Q: The target is a DUF2513 domain-containing protein from Pseudomonas: MKRDKELALRMLQVVQENADTEGMDLAHLRGALPGRHGVWTAEMIYHLGLLVEAGYLSKKAATDIDPTTVQLTWAGHDLIEQLMK

The starting antibody Fv, numbered sequentially along each chain, is: VH: DVQLQESGPSLVKPSQTLSLTCSVTGDSNTKKLRSWIRKFPGNRLEYMGFVFGAEDTNYNPSLKSRISITRDTSKNQYYLDLNSVTTEDTATYYCANGNLRYWGQGTLVTVSA VL: DIVLTQSPATLSVTPGNSVSLSCRASQSIDVYLHWYQQKSHESPRLLIKYAHRLMSGIPSRFSGSGSGTDFTLSINSVETEDFGMYFCQQSLNMPYTFGGGTKLEIK

Predicted structure:
């Protein structure tokens, strides 16, 4: 798959606008992206993985009592600014 | 603290458009995901939809093309328009944040001839 | 849409006794189930998030359990301010959906 900078920017902006101090759960993130809710496309999974691996999002894995959450990192904020130039 | 407040008419005639405003204070982020929910007589709650950013929306399919949720980021306000109302649209309307933690007080809208 | 079925519809209790309220989902929603209280003439109040997490400022007599399809809200030693409506809500899929509610009333 190829990188889609628009999708990556959209994901980062959704987290920037909606996460609180505890981050944003993945179901809530999915609901704020286009398409059928509850369905993560391969393209979305790929881009989320790139952003987490590169350190633009931090991911806290689910536990028995908590959902998986993501949070925007300092580098993620910088990437948003860069992509919006 | 985040506060949300609904305003608008309490009475709307059938076939007209129901229009409500939500005013947000205590949160300077005017692009957050903001929701509308309604409660029918008999205690049934229905999630109506949200607006995110400037123009991104997601609507409950049960409302189809009748619903429009918009916002004015300069006023930290967002709006509900529900077209072609019937008496079945009589409900208490709430605005809320995206994770439904903060709710407005609610406003009763009666649809009656 | 994910259907949430709450039971019983009405639960009568003498203050000081303990109760449990049920919410059942039509498909697995993992822990994406939240509990609300709504008293007369008030907006809904979030009690429990993600099935188990008690919200700040909510009395410890409230607790939640379950995952997947079967969820329970428990109130130990019901107090008079606890009477009202209780709703479950799922946040796994849009549209979010609510259960039909359980009315908790004085016996």
């Amino acid at each position: 798959m190829k990188r889609d900078k628009e999708l990556a920017l959209r994901m980062l902006q959704v987290v920037q606008e909606n996460a609180d101090t505890e981050g944003m759960d993945l179901a809530h993130l999915r609901g704020a992206l286009p398409g059928r809710h509850g369905v993560w496309t391969a393209e979305m999974i790929y881009h989320l993985g790139l952003l987490v691996e590169a350190g633009y999002l931090s991911k806290k894995a689910a536990t028995d009592i908590d959902p998986t959450t993501v949070q925007l990192t300092w580098a993620g904020h910088d990437l948003i600014e860069q992509l919006m130039k | 603290d985040v506060q949300l407040q609904e305003s608008g008419p309490s009475l709307v005639k059938p076939s007209q458009t129901l229009s409500l405003t939500c005013s947000v204070t205590g949160d300077s982020n005017t692009k957050k995901l903001r929701s509308w929910i309604r409660k029918f007589p008999g205690n049934r709650l229905e999630y109506m939809g949200f607006v995110f950013g400037a123009e991104d929306t997601n609507y409950n399919p049960s409302l189809k093309s009748r619903i429009s949720i918009t916002r004015d980021t300069s006023k930290n306000q967002y709006y509900l328009d529900l077209n072609s109302v019937t008496t079945e649209d009589t409900a208490t309307y709430y605005c809320a944040n995206g994770n439904l933690r903060y709710w407005g007080q609610g406003t009763l809208v009666t649809v009656s001839a | 849409d994910i259907v949430l079925t709450q039971s019983p519809a009405t639960l009568s209790v003498t203050p000081g006794n303990s109760v449990s309220l049920s919410c059942r989902a039509s498909q697995s929603i993992d822990v994406y189930l939240h509990w609300y209280q709504q008293k007369s003439h008030e907006s809904p109040r979030l009690l429990i998030k993600y099935a188990h997490r008690l919200m700040s400022g909510i009395p410890s007599r409230f607790s939640g359990s379950g995952s997947g399809t079967d969820f329970t809200l428990s109130i130990n030693s019901v107090e008079t301010e606890d009477f009202g409506m209780y709703f479950c809500q799922q946040s796994l899929n849009m549209p979010y959906t609510f259960g039909g509610g359980t009315k908790l009333e004085i016996k």

A: All structures and effects here are a model's predictions, unverified by experiment.

Q: Is heavy N to R at position 29, with light R to D at position 53, predicted to outperform the starting design?

A: No, it underperforms badly, with no reliable pose. Heavy N29 in CDR-H1 gives up a hydrogen bond to target E17, and light R53 in CDR-L2 gives up salt bridges to target E22 and D66. Aspartate probably repels those acids, though either mutation could be responsible.

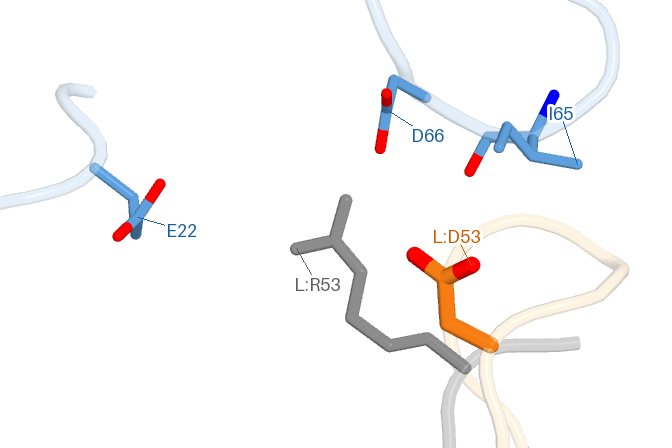
Light R to D at position 53 beside target E22, I65 and D66, with the old side chain gray, the new one orange and target residues blue. Throughout, dashed lines are the polar contacts of just the one model drawn; the text counts only contacts that most of the models share.

Q: Do heavy L to I at position 33 and G to L at position 53 weaken or strengthen predicted binding?

A: They strengthen it, and this becomes the running best. Heavy I33 keeps the backbone hydrogen bond to target N18 and adds packing against N18 and H28. In CDR-H2, heavy L53 grazes target R10 and Q13, where glycine made no lasting contact. Both plausibly fill space against the target's helices.

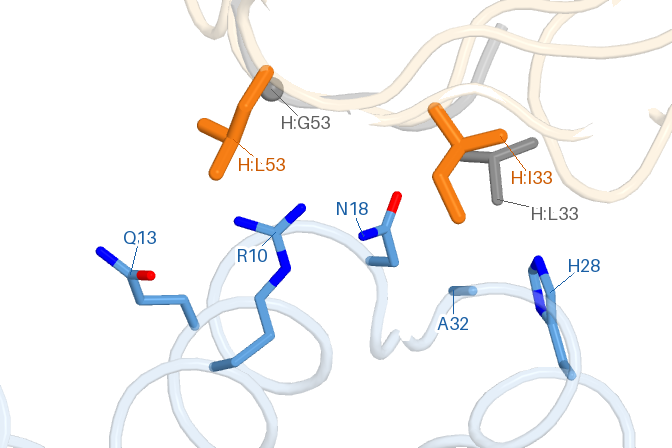
Heavy L to I at position 33 and G to L at position 53, with target R10, Q13, N18, H28 and A32.

Q: Should heavy L to Y at position 53 and D to P at position 56 let the binder engage more strongly?

A: No, less strongly, by prediction. Heavy Y53 lies against target E17, but proline at 56 loses the salt bridge to target R10 and may also constrain CDR-H2.

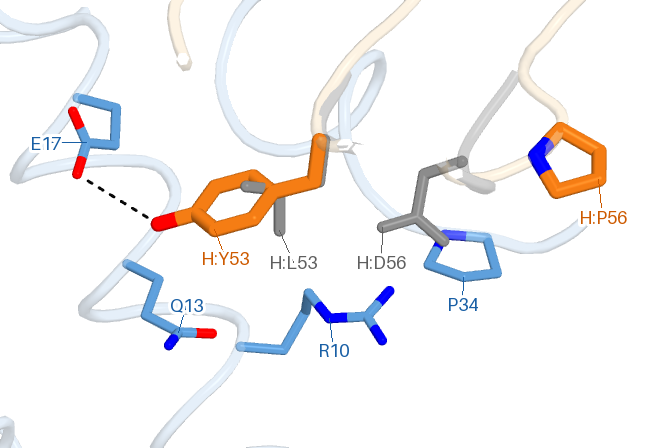
Heavy L to Y at position 53 and D to P at position 56, with target R10, Q13, E17 and P34.

Q: How does heavy N to T at position 58, with light H to N at position 52 and L to E at position 92, stack up against the running best?

A: It is predicted far behind, and the model cannot place it confidently. In the running best, heavy N58 hydrogen-bonds to the target G31 backbone, light H52 rests on target I65, and the light L92 backbone in CDR-L3 bonds to target R30. With all three changed, the cause is unclear.

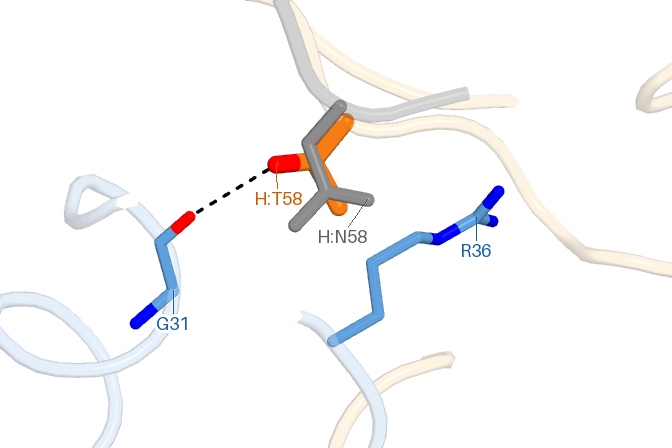
Heavy N to T at position 58, with target G31 and R36.

Q: Characterise the effect of heavy L to Y at position 53 with light N to D at position 93.

A: Unfavourable: predicted binding suffers. Heavy Y53 gains a hydrogen bond to target Q13, but light D93 settles against target H37, and light 92 and 93 both lose their bonds to target R30. Heavy F50 also leaves target A32. These losses seem to outweigh the gains.

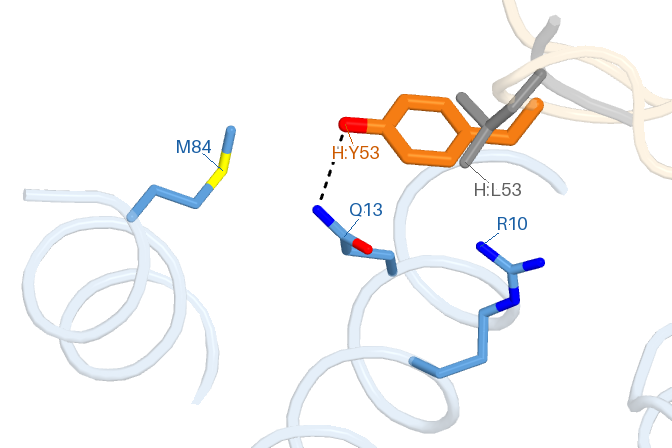
Heavy L to Y at position 53, with target R10, Q13 and M84.

Q: Is the variant with heavy D to R at position 56 and light R to K at position 53 a poorer binder?

A: Yes, a far poorer one in the model, with no dependable pose. Heavy 56 now brings positive charge to its former salt-bridge partner, target R10, which likely repels it. Light K53 keeps its charge but may reach target E22 less well.

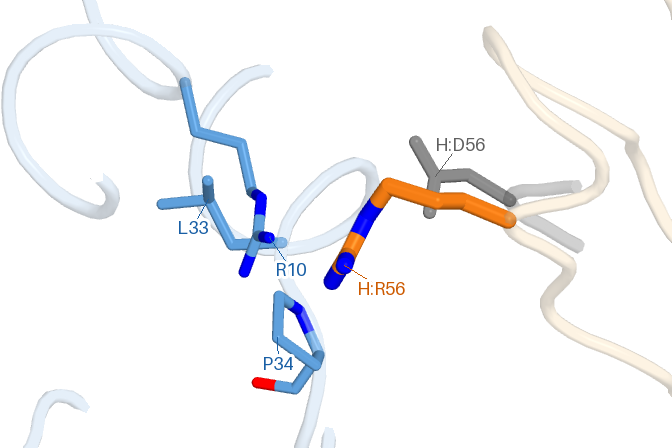
Heavy D to R at position 56, with target R10, L33 and P34.

Q: Does heavy I to V at position 33, with light Y to F at position 32 and L to D at position 92, outperform the running best?

A: No, it is predicted to underperform greatly, and its placement is uncertain. Valine shortens the side chain lying on target N18 and H28. Phenylalanine removes a hydroxyl from the CDR-L1 ring covering target D25, A27 and P67, while aspartate adds charge near target R30. The blame cannot be divided.

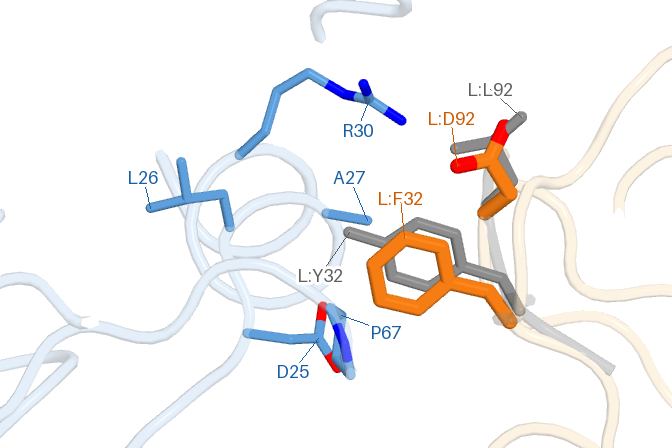
Light Y to F at position 32 and L to D at position 92, laid onto the earlier design's pose, with target D25, L26, A27, R30 and P67.

Q: Do heavy D to Y at position 56 and N to F at position 58 weaken or strengthen binding?

A: They strengthen predicted binding, and both carry forward. Heavy Y56 packs against target R10 in place of the salt bridge, and heavy F58 trades its bond to target G31 for packing against H37. Light M94 also meets H37, and light H52 bonds to the target I65 backbone. The added contact apparently outweighs the lost polar links, including those to target R30.

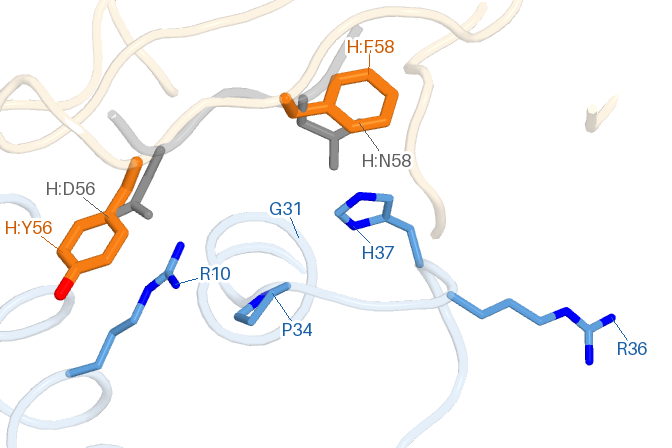
Heavy D to Y at position 56 and N to F at position 58, with target R10, G31, P34, R36 and H37.

Q: Will heavy N to Y at position 29 and F to W at position 58 make the binder engage more strongly?

A: No, less strongly in the model. Heavy Y29 only brushes target E17, losing the hydrogen bond. Heavy W58 still meets target H37, but light M94 no longer does, perhaps crowded out by the larger ring.

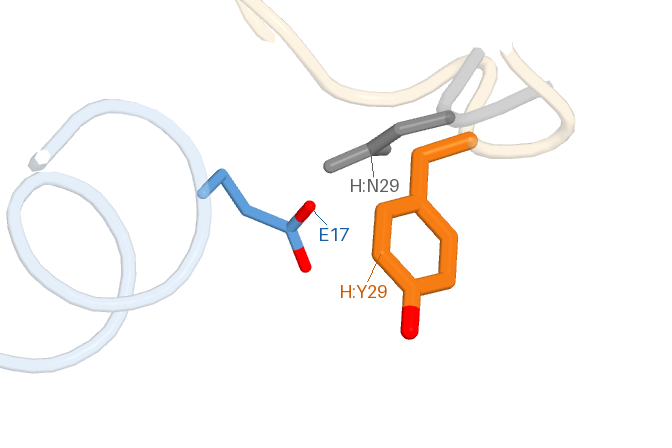
Heavy N to Y at position 29, with target E17.

Q: How does heavy F to E at position 52, with light S to G at position 91 and L to Y at position 92, compare?

A: It falls far behind in predicted binding. Heavy E52 forms a salt bridge with target R10, but the ring covering target Q13, V14 and E17 is gone. Light G91 still skims target A27, and light 92 and 93 regain bonds to target R30. These polar gains seem a poor substitute for the ring.

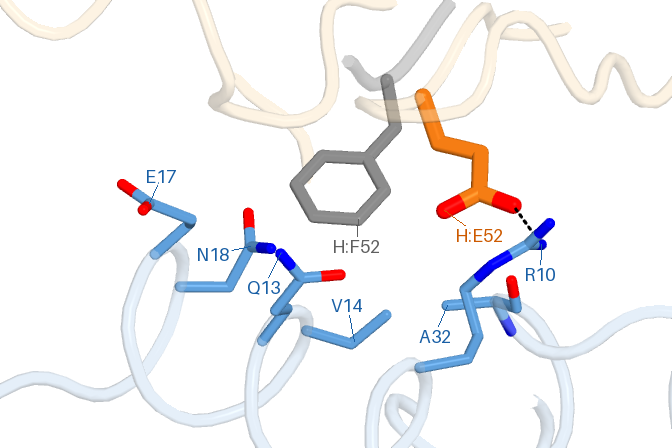
Heavy F to E at position 52, with target R10, Q13, V14, E17, N18 and A32.

Q: Characterise heavy F to K at position 52 with Y to F at position 56.

A: Strongly unfavourable: predicted binding suffers and no clear pose emerges. Heavy 56 loses only a hydroxyl near target R10, so the likelier cause is charged lysine replacing the ring over hydrophobic target V14.

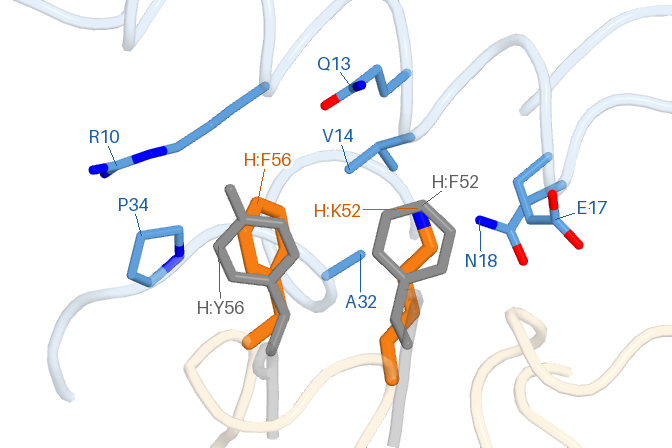
Heavy F to K at position 52 and Y to F at position 56, with target R10, Q13, V14, E17, N18, A32 and P34.

Q: Does heavy L to N at position 53, with light S to G at position 91 and N to D at position 93, give a poorer binder?

A: Yes, much poorer by prediction, with no trustworthy placement. Heavy L53 packs against target Q13 in the running best, whereas light S91 and N93 only skim target A27 and the H37 loop. Such modest contacts do not explain so large a drop.

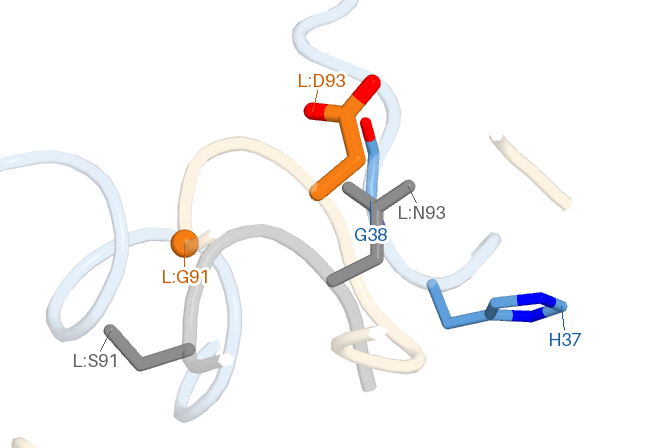
Light N to D at position 93 and S to G at position 91, with target H37 and G38.

Q: Does heavy K to H at position 31 and G to Y at position 98, with light M to L at position 94, outperform the running best?

A: Yes, it is predicted to, and all three are kept. In CDR-H3, glycine hardly reaches target H28, whereas heavy Y98 packs against H28 and A32 and hydrogen-bonds to both backbones. Heavy H31 stays on target E17, and light L94 covers target G31 as well as H37. Heavy F50 leaves G31 and A32, while heavy Y56 reaches target P34. The tyrosine adds the most contact, but is not tested alone.

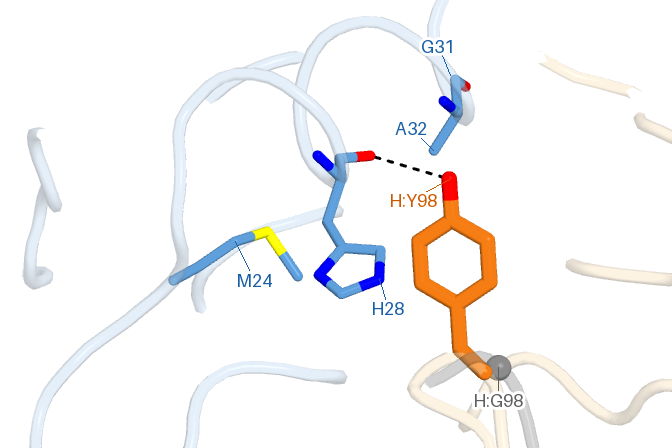
Heavy G to Y at position 98, with target M24, H28, G31 and A32.

Q: Does heavy F to R at position 52, with light Y to R at position 32 and R to S at position 53, weaken or strengthen binding?

A: It weakens predicted binding sharply. Heavy R52 and light R32 form salt bridges with target E17 and D25, respectively. However, light 32 leaves target P67, light S53 loses the bridges to target E22 and D66, and heavy N29 loses its bond to E17. Matching charges apparently cannot repay those losses.

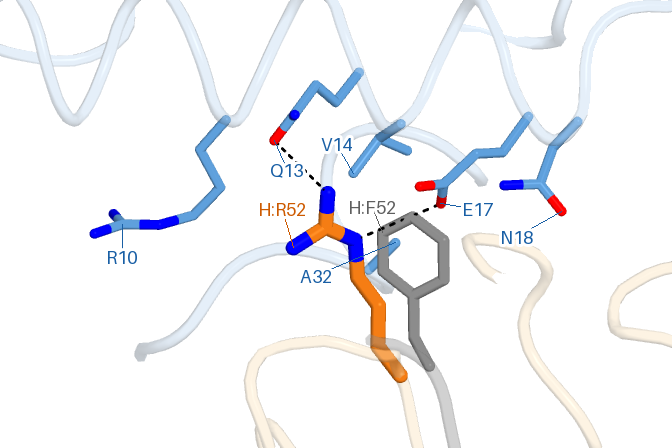
Heavy F to R at position 52, with target R10, Q13, V14, E17, N18 and A32.

Q: Will heavy Y to N at position 56 and light R to Y at position 53 give stronger engagement?

A: No, far weaker in the model. Light Y53 hydrogen-bonds to target D66 but cannot replace two salt bridges. Heavy N56 leaves target P34 and bonds to the A32 backbone, while heavy Y98 loses its bonds to target H28 and A32, gaining one to N18. Either disruption could matter.

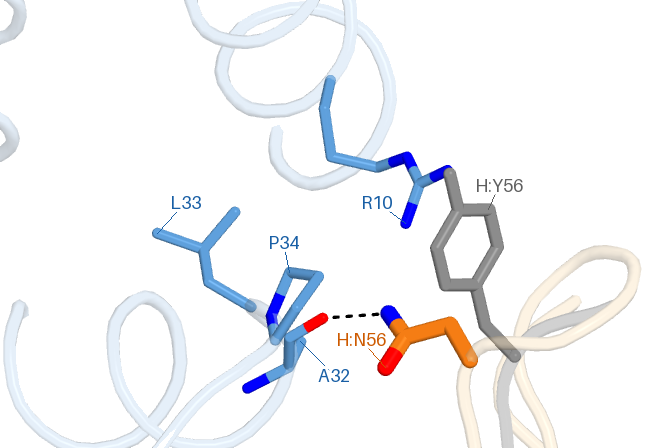
Heavy Y to N at position 56, with target R10, A32, L33 and P34.

Q: How do light Y to F at position 50 and Y to Q at position 96 stack up?

A: They are predicted to trail the running best. Light F50 in CDR-L2 still covers target D25 and P67, but lacks the hydroxyl that bonds to D25. Light Q96 in CDR-L3 scarcely reaches target H28, where tyrosine packs. Both losses may contribute.

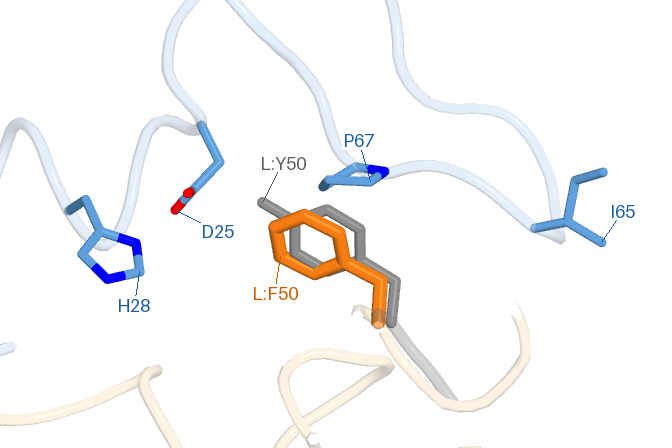
Light Y to F at position 50, with target D25, H28, I65 and P67.

Q: Characterise heavy K to S at position 32 with light Y to V at position 50.

A: Very unfavourable: predicted binding drops steeply. Heavy 32 makes little contact either way, but light V50 abandons target D25, keeping only P67. Heavy I33 loses its bond to target N18, heavy F52 leaves target E17, and framework light K49 loses its bridge to target E22. New hydrogen bonds elsewhere do not compensate, suggesting the tyrosine helps seat the whole interface.

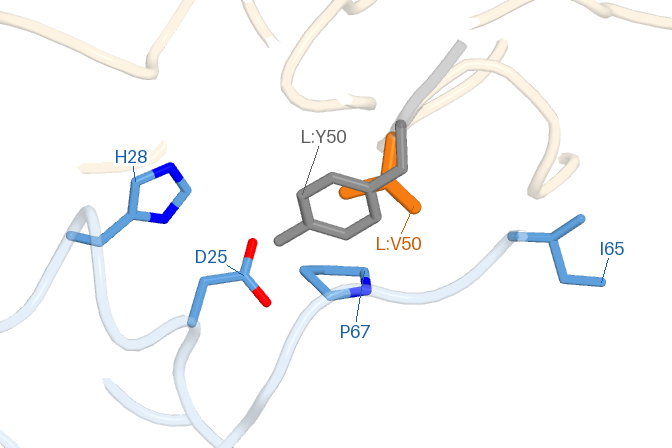
Light Y to V at position 50, with target D25, H28, I65 and P67.

Q: Is heavy H to K at position 31 and Y to D at position 56, with light L to M at position 94, a poorer binder?

A: No, it is predicted to be about equivalent, so the running best stays. Heavy K31 and light M94 keep the same contacts, heavy D56 trades target P34 for a salt bridge to R10, and heavy F50 returns to target G31 and A32. Since these reversions together cost little, heavy F58 and Y98 may account for much of the gain in their rounds.

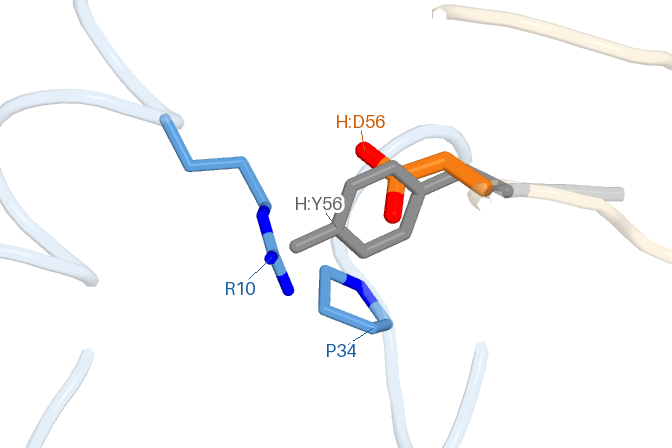
Heavy Y to D at position 56, with target R10 and P34.

Q: Which design is best overall?

A: The one from round 13, with a confident modelled interface and predicted binding far better than the start. It carries heavy H31, I33, L53, Y56, F58 and Y98, and light L94: VH: DVQLQESGPSLVKPSQTLSLTCSVTGDSNTHKIRSWIRKFPGNRLEYMGFVFLAEYTFYNPSLKSRISITRDTSKNQYYLDLNSVTTEDTATYYCANYNLRYWGQGTLVTVSA VL: DIVLTQSPATLSVTPGNSVSLSCRASQSIDVYLHWYQQKSHESPRLLIKYAHRLMSGIPSRFSGSGSGTDFTLSINSVETEDFGMYFCQQSLNLPYTFGGGTKLEIK

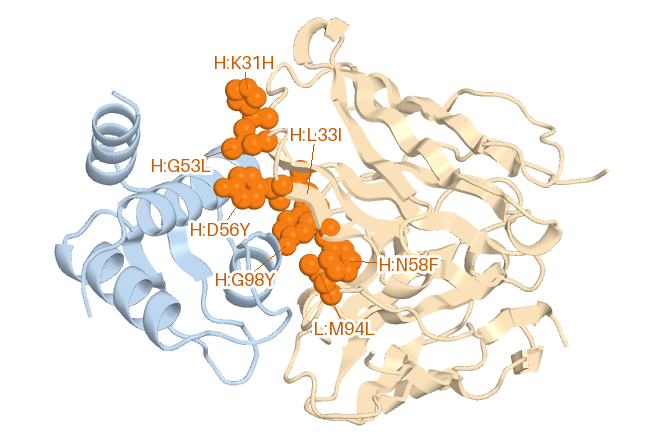
The final complex, with the target pale blue, the binder pale orange and side chains differing from the start as orange spheres.

Q: What does this target want from a binder?

A: The predictions favour rings and hydrophobic side chains against its helices: heavy F52 on target V14 and E17, heavy I33 on N18, heavy L53 on Q13, and heavy Y98 and light Y96 around H28. Heavy N29 supplies a hydrogen bond to E17. The target's acidic loops suit light R53 and K49 for salt bridges, and light Y32 and Y50 over D25 and P67, with the Y50 hydroxyl bonding to D25. Target H37 suits leucine or methionine at light 94. Phenylalanine at heavy 58 accompanies a gain, though it makes no clear contact in the final complex, and heavy 56 accepts tyrosine or aspartate.

The predictions disfavour charge at heavy 52, arginine at heavy 56 facing target R10, and replacing light R53 or Y50. Because mutations always come in groups, each of these preferences is an inference.